# A minibinder against an arginine-rich site on an ArsC family reductase

A leucine with several arginines for neighbours was the most distinctive residue of this site on the target, an ArsC family reductase. A 75-residue minibinder met it with helix 2, helix 3 and the loop between them.

Target sequence: MATLYGIHNCDKVKLALKWLKNAGIEHEFHDLRKDGLAHSTINSWIQRLDWQTFLNRRGLTWRRLSIEKQQEVSKANVADFFREQPMLMKRPILVYKETLVVGFSEGKYSALFLNRAADSE

Starting binder: SEKERLTRKFLRLAKKEAGYLTAEMEFYARLIVEALMDGESASDLLGEIEEVMPPETAEIMKAVLRKFMEEIAKQ

Every structure here was predicted, and every effect came from a computed assessment of the interface, not from a measurement.

At the start, binder I32 and L45 rested on that leucine, target L60. Binder helix 2 ran past target R63 and R64, the loop met target R58, and helix 3 reached target D11, R33, T61 and M87. Each mutant was made from the best design so far, the incumbent, and all substitutions were in the binder.

## The two helices and their connecting loop

For the E34L mutant, expected binding was on par with the incumbent's. Glutamate and leucine alike only grazed target R63 from helix 2, so there was apparently little to lose.

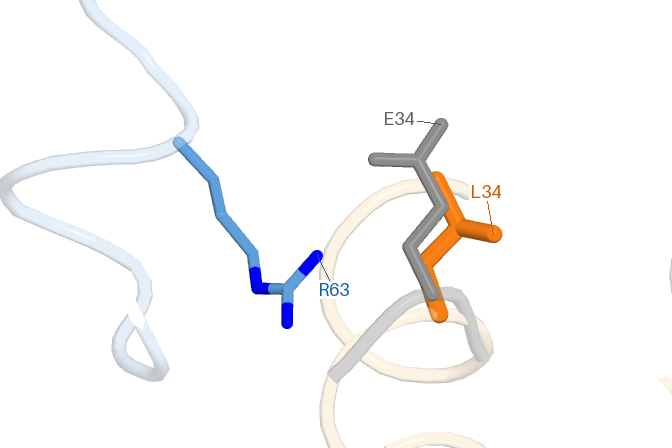
E34L beside target R63, with the old side chain in gray, the new one in orange and the target's residues in blue. In every panel, a dashed line is a polar contact in that particular model; the description keeps to bonds found in a majority of the models.

As for E48Q in helix 3, it was predicted to bind much like the incumbent. The glutamate had packed against target G59, L60 and M87, hydrogen bonding to the backbone of L60 and T61 and to the T61 side chain. Glutamine kept the L60 backbone bond and the packing on L60 and M87, which suggested that the charge and the bonds to T61 were dispensable.

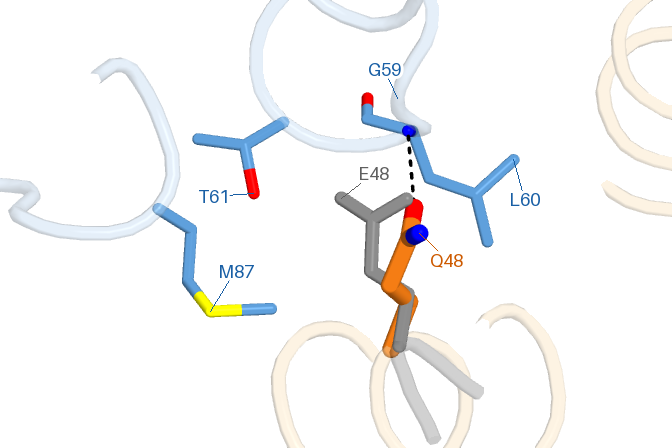
E48Q with target G59, L60, T61 and M87.

The S41D mutant, built from the incumbent, was by far the weaker predicted binder. The loop serine had only brushed target D11, and the mutant could not be placed reliably. Repulsion between neighbouring carboxylates was a plausible cause, though no trustworthy contacts were available to support it.

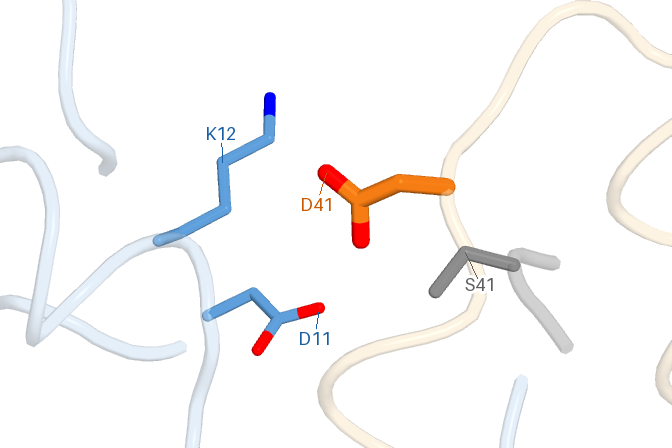
S41D with target D11 and K12.

What E48W produced was much weaker predicted binding. No dependable binding arrangement emerged. The bulky indole probably could not fit where glutamate had tucked against target G59, L60 and T61, and it could not accept their backbone hydrogen bonds.

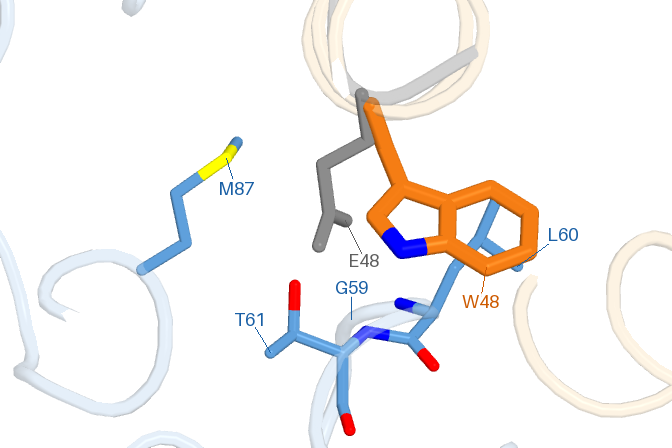
E48W laid onto the earlier design's pose, with target G59, L60, T61 and M87.

With E48R, modelled binding came out far weaker than the incumbent's. Again the binder's placement was uncertain. Backbone NH groups at the start of a helix, as at target L60 and T61, favor an acceptor, so a long, positively charged donor was likely a poor match.

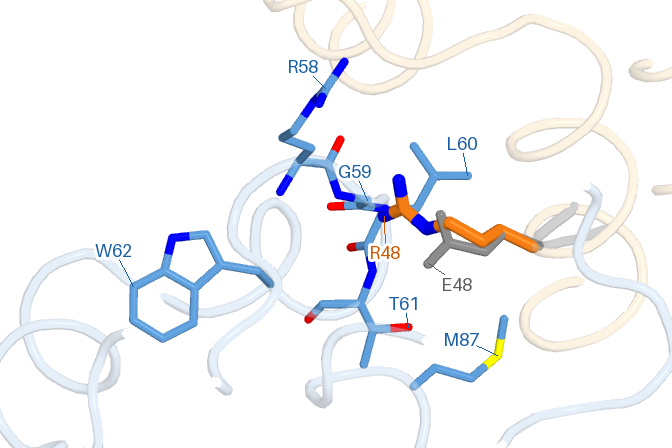
E48R laid onto the earlier design's pose, with target R58, G59, L60, T61, W62 and M87.

Were the binder to take on A35S, the prediction was an improvement in binding. Alanine had simply leaned on target R63 from helix 2, whereas serine hydrogen bonded to R63 and to the backbone of target R58. A small hydroxyl seemed to satisfy these polar groups without crowding them.

Elsewhere, binder D38 gained packing on target R58, binder E40 a hydrogen bond to target N56, and binder D44 a salt bridge to target R91, while binder E51 came off target M87. The A35S mutant became the incumbent.

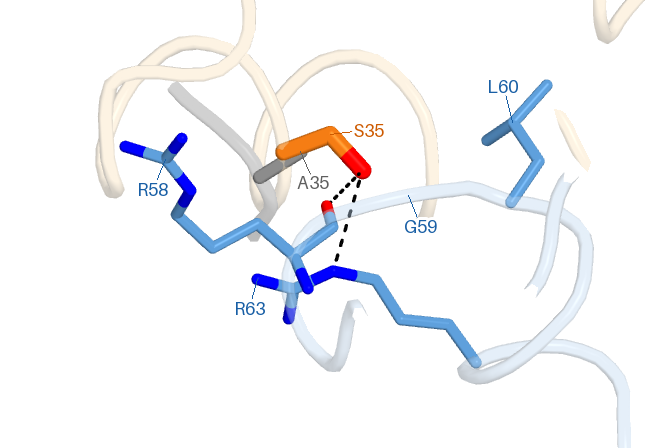
A35S with target R58, G59, L60 and R63.

For the L31Q mutant, expected binding was far weaker than the incumbent's. Leucine had lain across target R63 and R64. Glutamine reached only R63, and binder F27 also lost R64, although binder S43 gained a bond to the backbone of target D11. Arginine has a hydrocarbon stem beneath its charged tip, and leucine probably covered those stems better.

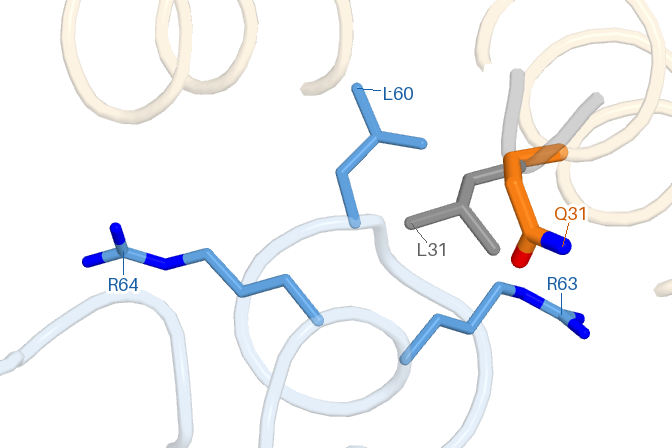
L31Q with target L60, R63 and R64.

## Helix 3 and its flanking loops

As for M53V, it was predicted to bind about as well as the incumbent, which stayed. Both residues made only glancing contact with target L60. Binder V52 picked up target T61 while binder F27 lost target R64, hinting that losing this F27 contact need not be costly.

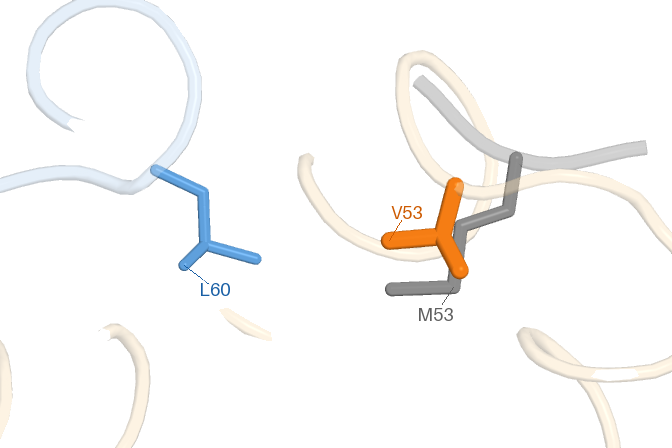
M53V with target L60.

The G39I mutant was built from the same incumbent and was much the weaker binder in the prediction. Glycine had scarcely met target R58, while isoleucine packed against it. Hydrogen bonds appeared from the binder D38 backbone to target R58 and from binder S41 to target D11, while binder E40 lost its bond to target N56. These contacts did not explain so large a drop. The loop may have needed a backbone shape that suits glycine and strains a branched residue.

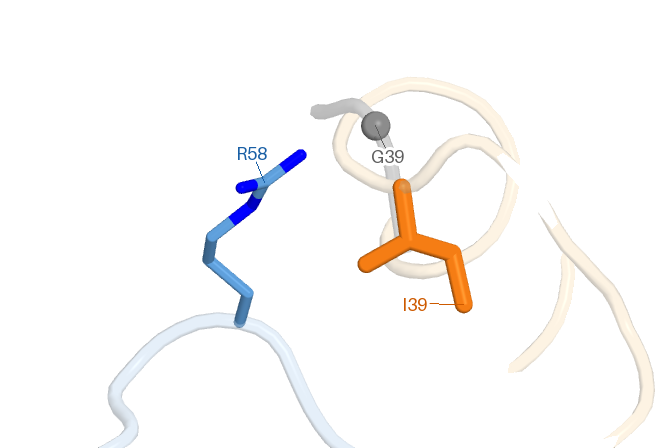
G39I with target R58.

What G47L produced was tighter predicted binding. Glycine in helix 3 had hardly reached target M87, but leucine extended to target N9 and C10 and packed on both. The binder D38 backbone also gained a hydrogen bond to target R58. Covering more of the target's loop probably helped, and leucine may also have steadied the helix. G47L was carried forward with A35S.

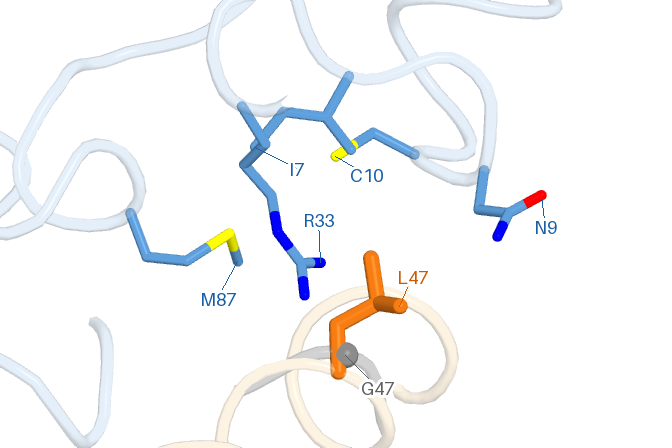
G47L with target I7, N9, C10, R33 and M87.

With D44S, computed binding came out about equal to the incumbent's, and the substitution was not kept. Aspartate had packed on target C10 and formed a salt bridge with target R91. Serine hydrogen bonded to R91 instead, so a neutral polar partner appeared sufficient.

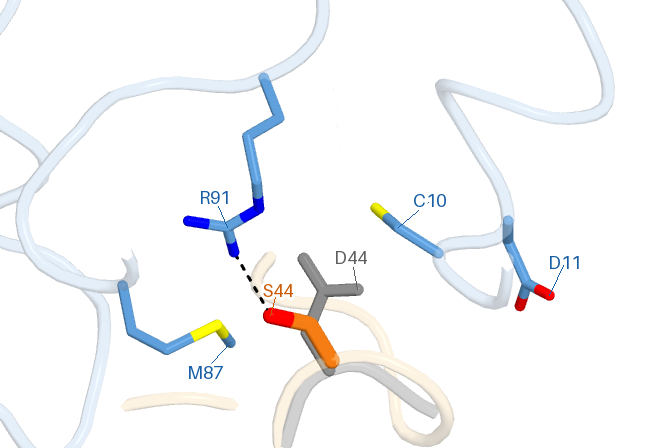
D44S with target C10, D11, M87 and R91.

## Around the target helix from L60 to R64

Were the binder to take on E34L in this newer background, the prediction was essentially no change in binding. By now the glutamate formed a salt bridge with target R63, which leucine merely skimmed. That bridge seemed to add little, perhaps because binder S35 and D38 already engaged the same arginine. E34 stayed.

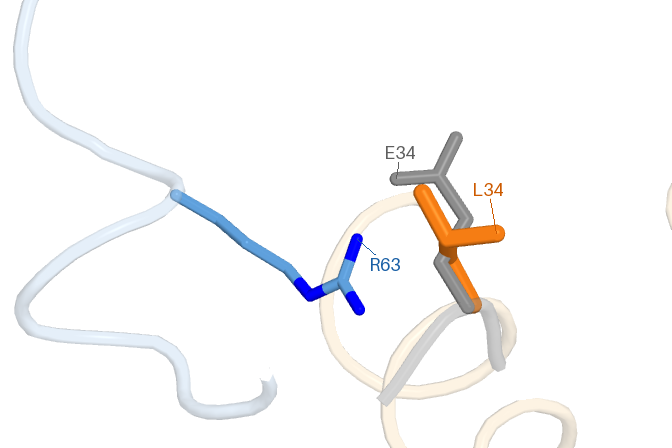
E34L with target R63.

For the E48M mutant, expected binding was weaker than the incumbent's. Methionine preserved the packing on target G59, L60 and M87 but made none of glutamate's hydrogen bonds. New contacts elsewhere, including a bond from binder E51 to target T61, did not compensate. Taken with the tolerated glutamine, this pointed to the value of an acceptor for the target L60 backbone.

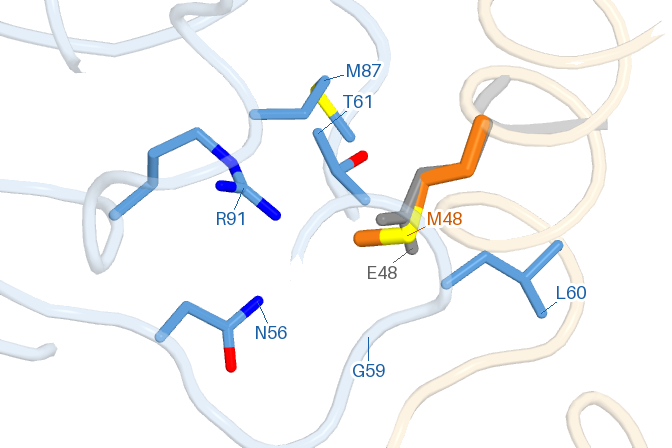
E48M with target N56, G59, L60, T61, M87 and R91.

As for S35W, it was predicted to bind far more loosely. Tryptophan traded serine's hydrogen bonds for packing on target R58 and G59. Despite some new polar contacts elsewhere, binder I32 left target L60, and binder D38 and E40 lost their hydrogen bonds to target R58 and N56, respectively. The large ring probably pushed this close-fitting region out of position.

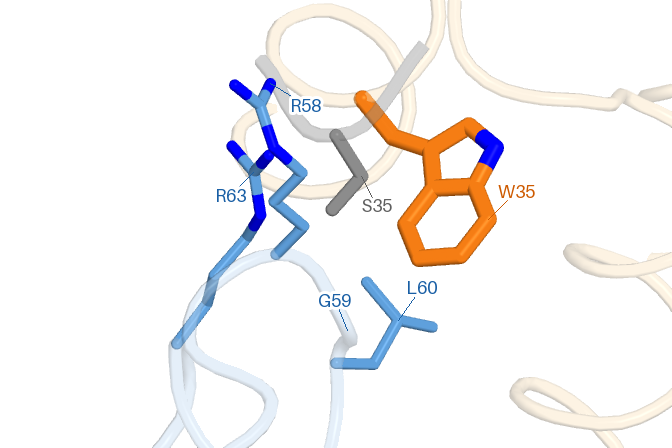
S35W with target R58, G59, L60 and R63.

The V52I mutant, built from the incumbent, was modelled as neither clearly stronger nor weaker. Both side chains sat against target L60 and R64. The extra carbon brought no evident benefit, even with a new salt bridge from binder E40 to target R58, and valine remained.

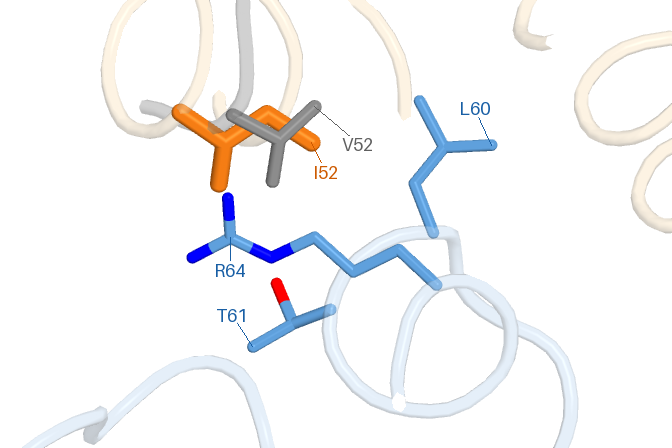
V52I with target L60, T61 and R64.

What S35D produced was much weaker predicted binding. Aspartate packed on target R63 and formed a salt bridge with it, but gave up serine's bond to the target R58 backbone. Binder E40 also lost target N56, and binder D44 sat close to the like charge of target D11. Unlike a hydroxyl, a carboxylate cannot donate to a backbone carbonyl, which may have outweighed the attractive charge.

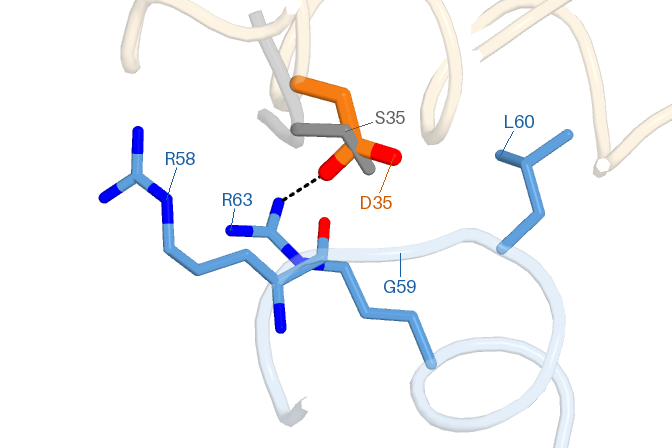
S35D with target R58, G59, L60 and R63.

With L31D, modelled binding came out weaker than the incumbent's. Like glutamine, aspartate kept target R63 and lost target R64, while contacts around target R58 were reshuffled. Its charge may have softened the loss relative to L31Q, though the two were made in different backgrounds. Neither polar residue seemed able to replace leucine's packing.

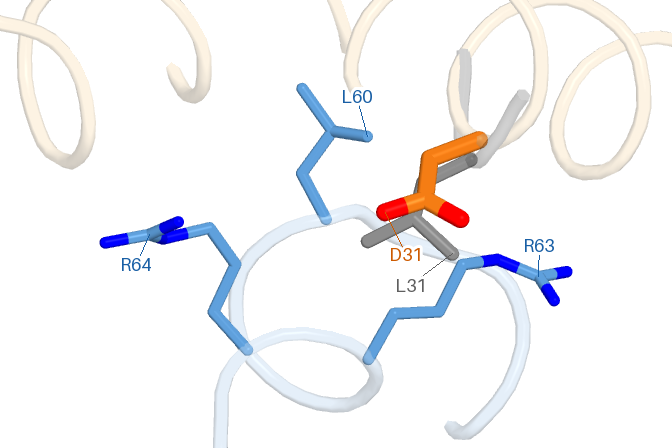
L31D with target L60, R63 and R64.

## The whole interface

The best design was A35S+G47L. Its predicted binding was far better than the starting design's, and its interface was modelled with confidence.

Final binder: SEKERLTRKFLRLAKKEAGYLTAEMEFYARLIVESLMDGESASDLLLEIEEVMPPETAEIMKAVLRKFMEEIAKQ

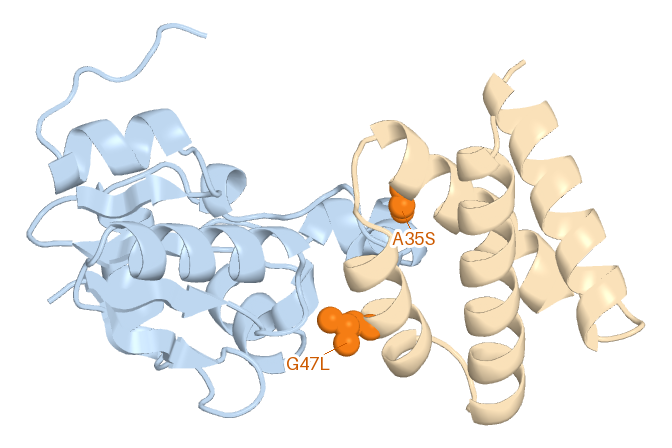
The final complex, with the target in pale blue, the binder in pale orange and the side chains changed by A35S+G47L as orange spheres.

The predictions favored a binder with leucine at 31 across target R63 and R64, and a small hydroxyl at 35 linking target R63 to the R58 backbone. On helix 3 they favored leucine at 47 against target N9 and C10, and glutamate or glutamine at 48 to accept a hydrogen bond from the target L60 backbone. Binder I32 and L45 covered L60 itself but were never varied, while binder positions 34, 44, 52 and 53 tolerated the substitutions tried.

In the binder's loop, the predictions favored keeping G39 and S41. They disfavored polar replacements at 31, bulk or negative charge at 35, and hydrophobic or positive side chains at 48. For all the target's arginines, adding an acid never improved predicted binding. The site appeared to prefer well-sized side chains that covered its nonpolar surfaces and paired with its exposed backbone.